User: The target is a GIY-YIG nuclease family protein from Thiolapillus sp.

Target sequence: MSLLYHPSTIRVRKIILSNWSLLQARTEVAKIFSRPPLIAYKRDTNIRDMLVRSKLRQPATRTPGTTPCNQEKCKTCPFICTNVSIKGPKSKMNITKQFNCQTYNIVYVIHCTKCAKLYIGETGRTLDTRFKEHLADIKHHRDKPVANHFNQAGHSIHNIRVKGLWLLFTDNASDRKDMESHLIDKLGSRRPGGINENYCFTVLSS

Starting minibinder: SPDLETFQQALALLQAIYADAPNDMVVARTLIKILSEIIDVAEDALRAGAEDSSRINIVASRMFDLKNKNEERLAELERQQ

Here is the predicted structure of the unmutated complex.
């Protein structure tokens, strides 16, 4: 009787196992187990999937964070923040993925250079397309969180910076919104410490 | 799902190892390497349409956080030498 191996489980076990003796020599937690304590499933016999996966891994130039797209007349480029560190009221986060103005299907952050408050949002479109909507909201004094913040006294459009936080690989709005909520909670970007509106799920009496 | 369970178990194990060896540069380097490679596996699973994709994205974010903590720890320990 054979077990069904899942490809992710096989790969994760191999990664940890190839380093296990080093971890055992240096940590009490790893010494307890002769092998990594992970559930094993029977391997899929489709070798072709493994080879294709390897070929899709191209060497990446190391430029984490967000860079201007440098397209002529891009209105978003002047607002790009290239800093790979972001600090909110609740925690700090480093950005390890690559973005530019044309990256889509992301979670992004707007940072106020005047008061350090954050707004975290998501978009299935490009960063540029979504960010220009924020600029238009500010210009037209719309009743929106970002516009309300940057139209208040002592603030201006010169205080706006934007960058990517998380890149999603599938265009799934539920996944984007869940990640947005997760990062809002992690960094603490809800009012009063940030710019995001407070939305509490309230159980209504029947 | 098997993907979500795998990534959750791996994260829990690596978090325990991280907590157990706060002053060991070799462990910090090793965890950075392991986390980078496992994050790649998680991204491949997401591209392949893995079940529980929302929760897998969140676990991947937490693995990035642990990787960053190890990078900060390594930098601090190197500065002390």

All structures and outcomes here are computed predictions, not measurements.

If we swap in Leu13Phe and Asp24Leu, does the binder hold onto the target any differently?

Advisor: Yes, it is predicted to hold less well. Phe13 keeps leucine's contacts with target Ile16 and Pro37 but loses Trp20. Leu24 trades a salt bridge to target Arg26 for packing against Glu28, Val29 and Ile32. Either loss could matter. The starting design remains the reference, the best so far.

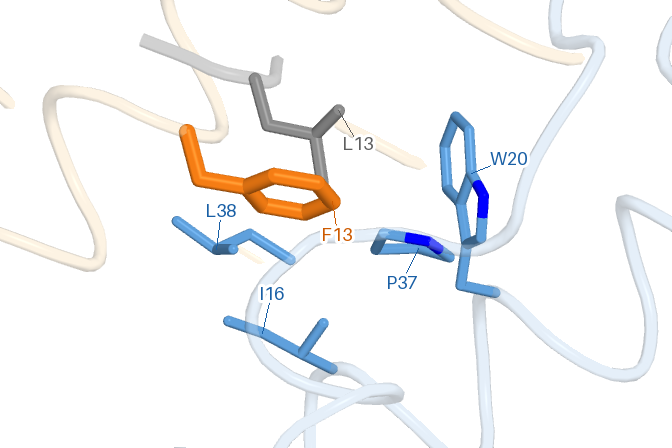
Leu13Phe, with the old side chain gray, the new one orange, and target Ile16, Trp20, Pro37 and Leu38 blue. Throughout, dashed lines are the polar contacts of just the one model drawn; the text counts only contacts that most of the models share.

User: Judge the Ser53Gly and Ser61Asp variant: does binding drop?

Advisor: No, predicted binding climbs sharply, making this the reference. Gly53 gives up a hydrogen bond to target Asp175. Asp61 keeps serine's packing against target Trp166 and Met179, and adds a hydrogen bond to His182 and a salt bridge to Lys186. That polar pairing plausibly explains the gain, though the replacements come together.

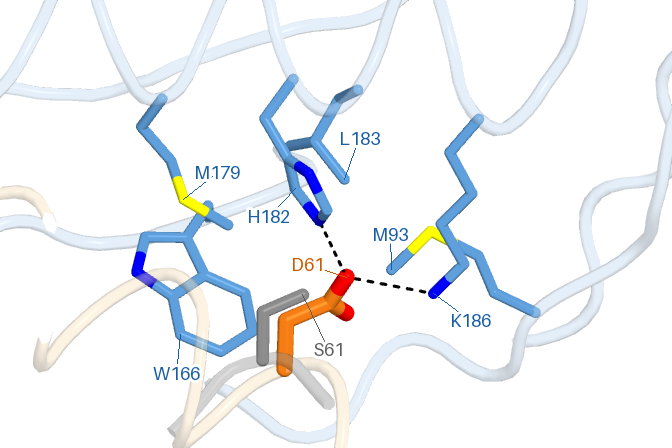
Ser61Asp among target Trp166, Met179, His182 and Lys186.

User: Can Glu43Arg, Asp44Glu and Ile58Arg be regarded as beneficial?

Advisor: No, they are predicted to be highly detrimental. Arg43 loses the salt bridge to target Lys97 and contact with Phe169. Glu44 pairs only with target Arg11, whereas aspartate also reaches Arg57, and Arg58 leaves target His182. Added positive charge probably suits this basic surface poorly.

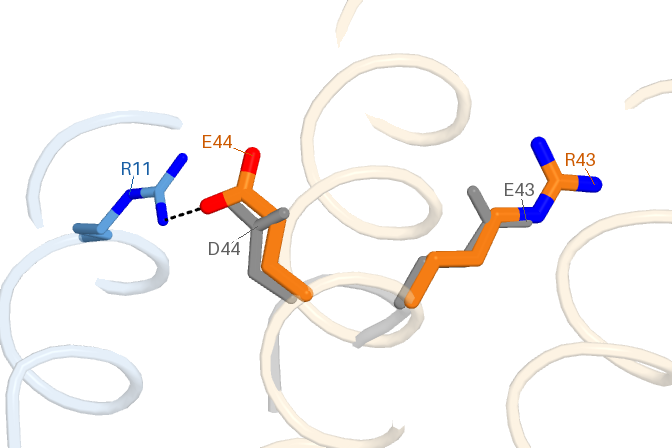
Asp44Glu and Glu43Arg with target Arg11, the old binder overlaid on the new pose.

User: With Ala10Ile, Glu37Gln and Asn57Phe, would the complex be more or less stable?

Advisor: Much less stable, as modelled. Ile10 meets target Val12 and Ile16, which alanine only grazes, but binder Leu13 and Ile38 lose Ile16, suggesting crowding. Gln37 still touches target Ile15. Phe57 exchanges a hydrogen bond to target Trp166 for packing against it and Met179.

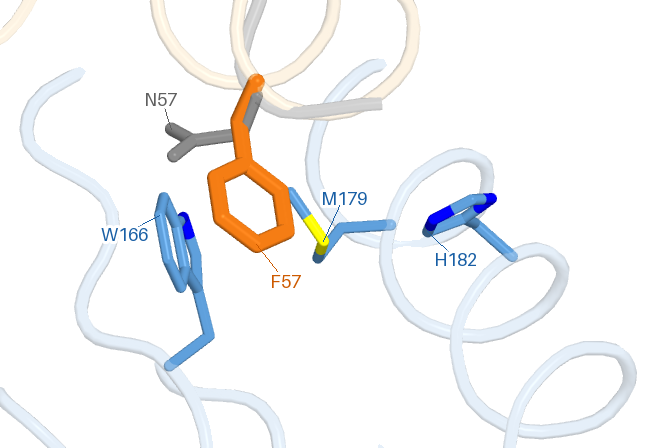
Asn57Phe near target Trp166, Met179 and His182, the old binder overlaid on the new pose.

User: True or false: with Asp44Leu and Ile58Thr, the binder no longer binds as well as the reference.

Advisor: True, predicted binding is far weaker. Uncharged Leu44 cannot keep the salt bridges to target Arg11 and Arg57, and the smaller Thr58 loses target His182. The binder also shifts, separating its Glu43 from target Lys97.

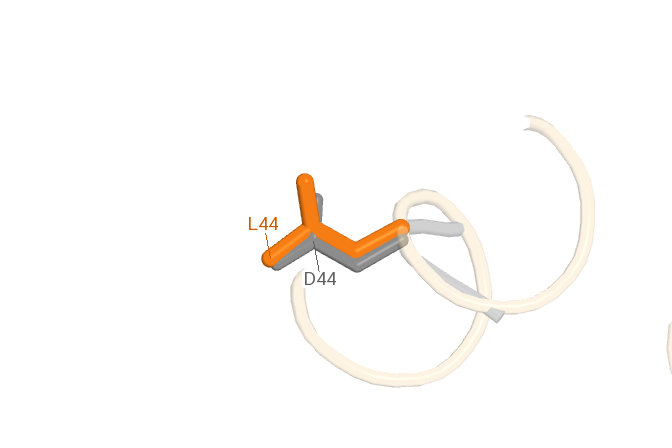
Asp44Leu, the old binder overlaid on the new pose, with no target residue close enough to draw.

User: Verdict on Gln9Glu with Val26Glu?

Advisor: Neutral in the prediction, so the reference stays. Glu9 loses its packing and backbone hydrogen bond with target Ile39. Glu26 keeps valine's contact with target Arg26 but not Leu22. Those contacts may be dispensable, or the effects may cancel.

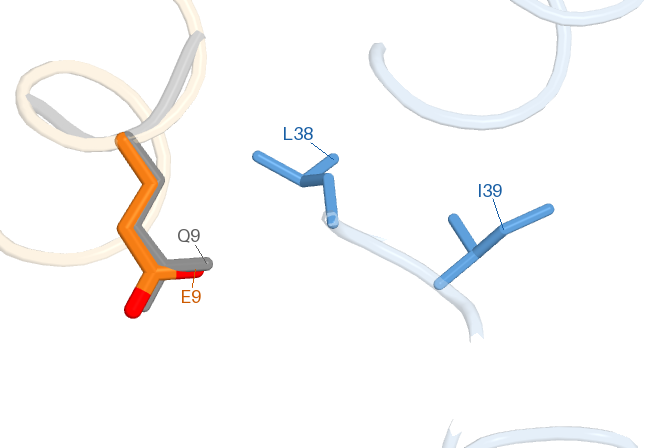
Gln9Glu beside target Leu38 and Ile39.

User: If we swap in Glu5Asp, Asp65Tyr and Glu72Ala, does the binder hold on any differently?

Advisor: Yes, its predicted hold is much weaker. The shorter Asp5 loses a hydrogen bond to target Tyr41. Tyr65 rests against target His182 instead of pairing with Lys186, and Ala72 cannot pair with target Lys92. Losing both salt bridges may explain why the binder shifts.

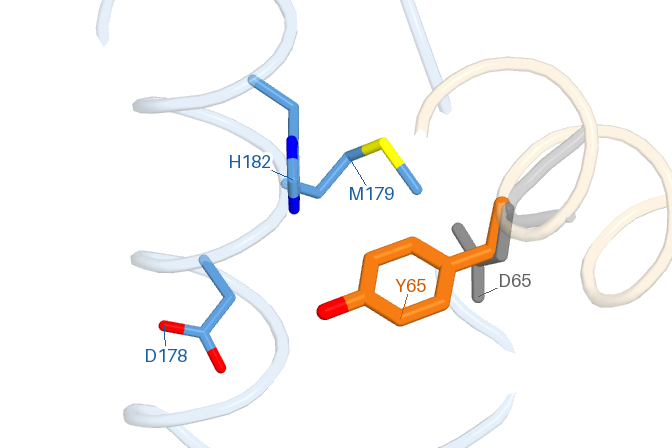
Asp65Tyr near target Asp178, Met179 and His182, the old binder overlaid on the new pose.

User: Judge the Asp61Ile and Phe64Lys variant: does binding drop?

Advisor: Yes, computed binding drops steeply. Ile61 retains none of aspartate's contacts, including those to target His182 and Lys186, and Lys64 loses the ring's packing against target Thr96 and Trp166. The binder moves, taking its Glu43 and Leu46 off target Phe169.

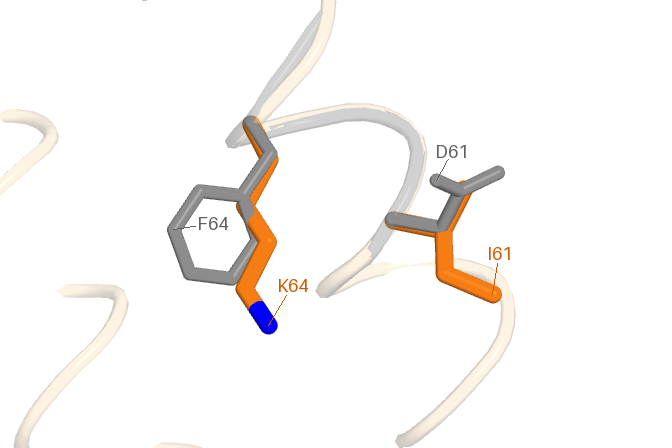
Asp61Ile and Phe64Lys, the old binder overlaid on the new pose, with no target residue near enough to show.

User: Can Ala10Leu with Asn57Asp be considered beneficial?

Advisor: No, the prediction is strongly unfavorable. Asp57 preserves the hydrogen bond to target Trp166, although it adds charge. Leu10 presses against target Ile16 and Leu38, which alanine only brushes, while binder Phe7 and Gln9 lose target Val12 and Ile39, respectively. Bulk at position 10 may again disturb its neighbors.

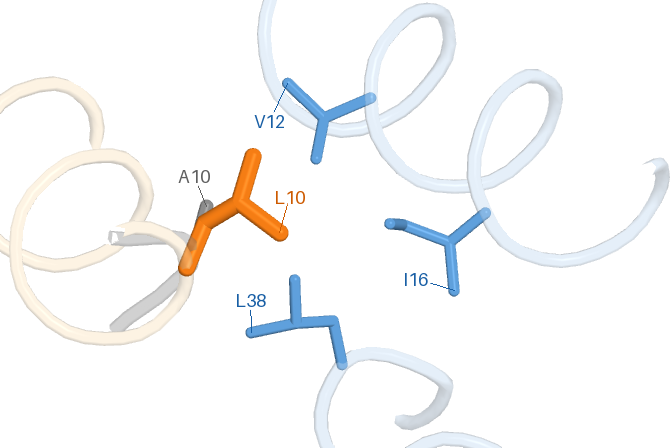
Ala10Leu among target Val12, Ile16 and Leu38.

User: Would Glu5Leu, Asp40Ser and Asn68Val make the complex more or less stable?

Advisor: Far less stable, by prediction. The nonpolar Leu5 and Val68 lose hydrogen bonds to target Tyr41 and Asn94, respectively, which may account for it. Position 40 has no lasting contact before or after, so contacts cannot explain its part.

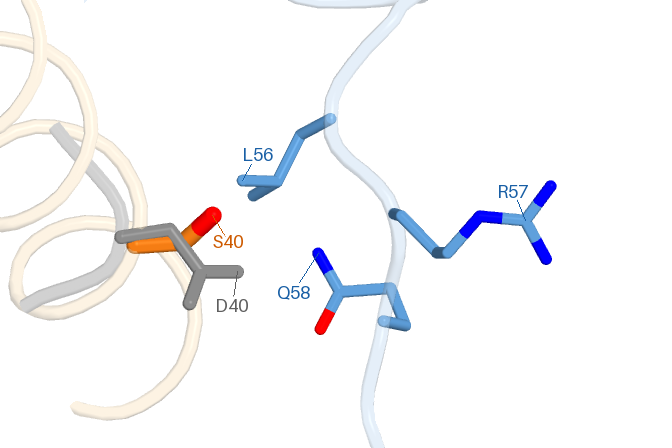
Asp40Ser near target Leu56, Arg57 and Gln58.

User: True or false: with Val26Glu, Gly53Ser and Phe64Asp, the binder no longer binds as well as the reference.

Advisor: False; it is predicted to bind better and becomes the reference. Ser53 restores the hydrogen bond to target Asp175. Asp64 loses target Trp166 but adds a hydrogen bond to Thr96, while Glu26 keeps target Arg26 and loses Leu22. No single replacement can take the credit.

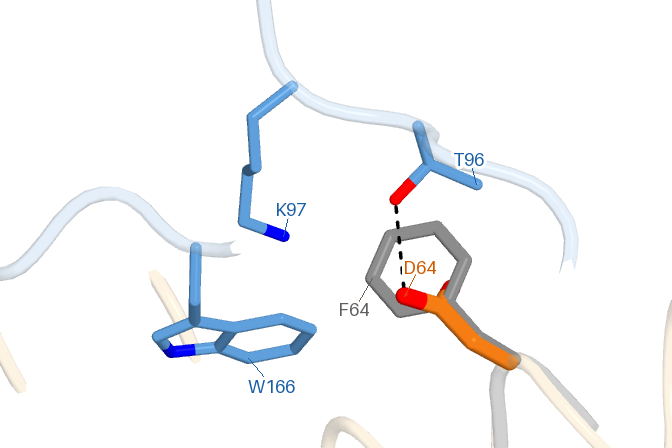
Phe64Asp beside target Thr96, Lys97 and Trp166.

User: Verdict on Ala28Leu, Asp61Ser and Asn68Ser?

Advisor: Detrimental, as modelled. Ser61 still touches target Trp166 and Met179 but loses the bonds to His182 and Lys186. Ser68 touches target Asn94 without asparagine's hydrogen bond, and position 28 stays off the interface. Packing alone seems a poor substitute for these polar links.

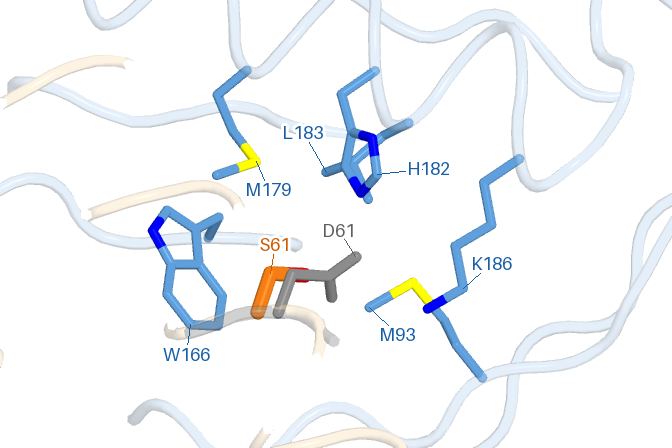
Asp61Ser among target Trp166, Met179, His182 and Lys186.

User: If we swap in Asp61Val and Glu72Val, does the hold change?

Advisor: Yes, it is expected to weaken greatly. Val61 keeps target Trp166 and Met179 but loses His182 and Lys186, and Val72 forfeits the salt bridge to target Lys92. Binder Asn57 and Ala60 also lose Trp166. This again suggests that the third helix needs acids facing these lysines.

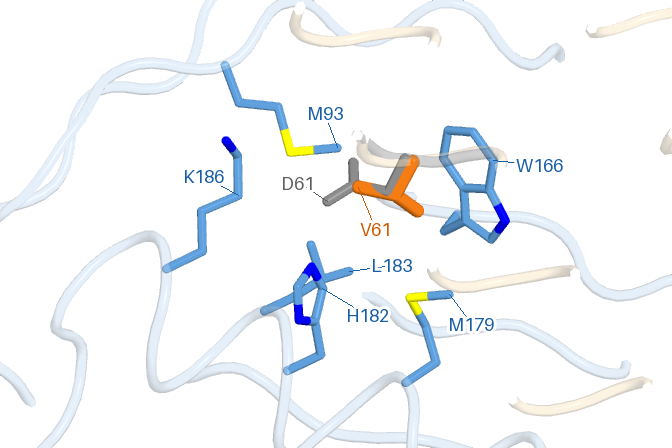
Asp61Val among target Trp166, Met179, His182 and Lys186.

User: Judge the Glu37Arg, Asp65Gln and Glu72His variant: does binding drop?

Advisor: Yes, predicted binding falls a long way. Arg37 keeps the contact with target Ile15, but Gln65 and His72 lose the salt bridges to target Lys186 and Lys92. Binder Asn68 also loses its bond to target Asn94. Polarity without negative charge appears insufficient at 65 and 72.

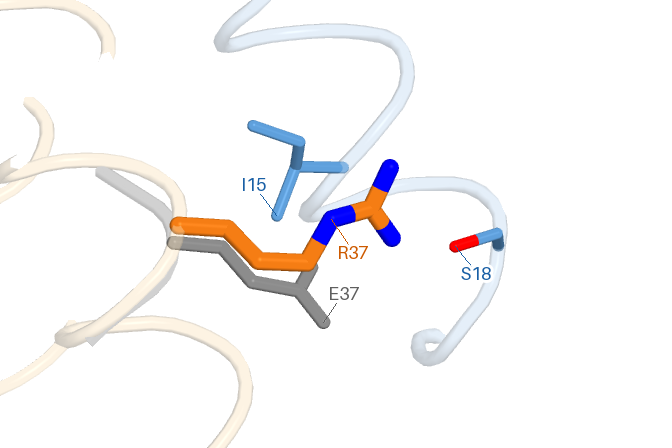
Glu37Arg beside target Ile15 and Ser18.

User: Can Ser53Lys, Asp64Ile and Glu71Tyr be regarded as beneficial?

Advisor: No, they are predicted to be detrimental. Lys53 lies against target Thr170 instead of bonding to Asp175, and the backbone of binder Ser54 loses its Asp175 bond too, a plausible cost. Ile64 trades the hydrogen bond to target Thr96 for contact with Trp166. Neither residue at 71 makes a stable contact.

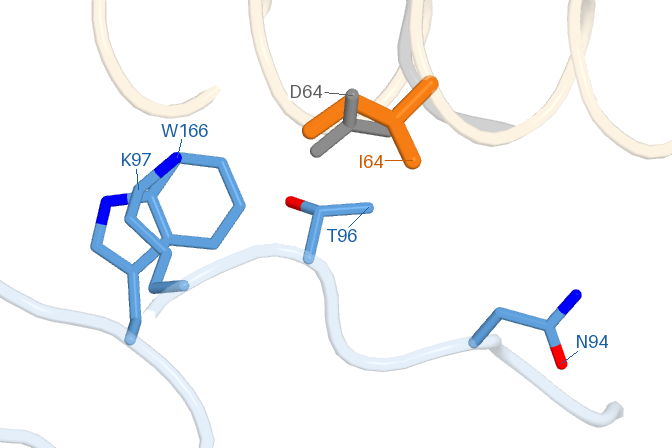
Asp64Ile near target Asn94, Thr96, Lys97 and Trp166.

User: With Arg55Gln and Asp64Phe, would the complex be more or less stable?

Advisor: About equally stable in the prediction, so the reference stays. Position 55 remains off the interface. Phe64 loses the hydrogen bond to target Thr96 but still touches it and regains Trp166, suggesting that either side chain serves here.

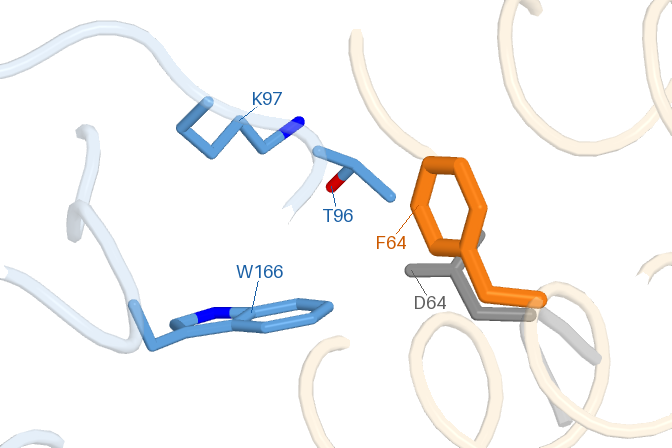
Asp64Phe beside target Thr96, Lys97 and Trp166.

User: Which design is best overall?

Advisor: The one carrying Val26Glu, Ser61Asp and Phe64Asp, with Ser53 restored. It is predicted to bind far better than the start, with a confidently modelled interface.

Final sequence: SPDLETFQQALALLQAIYADAPNDMEVARTLIKILSEIIDVAEDALRAGAEDSSRINIVADRMDDLKNKNEERLAELERQQ

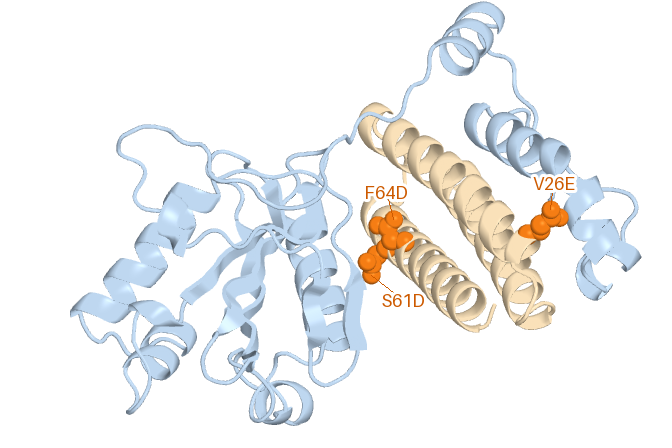
The final complex, target pale blue and binder pale orange, with side chains that differ from the start as orange spheres.

User: What does this target want from a binder?

Advisor: The predictions favor acids facing its basic residues: binder Asp61 at target His182 and Lys186, Asp65 at Lys186, Glu72 at Lys92, Glu43 at Lys97, and Asp44 at Arg11 and Arg57. They also favor hydrogen bonds from binder Ser53, Asn57 and Asn68 to target Asp175, Trp166 and Asn94, respectively. Nonpolar binder Leu13, Ile17, Ile34 and Ile38 cover the target surface around Ile15, Ile16 and Trp20, while binder Ile58 meets target His182. Position 64 appears to accept aspartate or phenylalanine.

Variants that remove those salt bridges, enlarge binder Ala10 or put polar residues at 58 all fare worse in the predictions. Because replacements always come in groups, each preference for a single position remains an inference.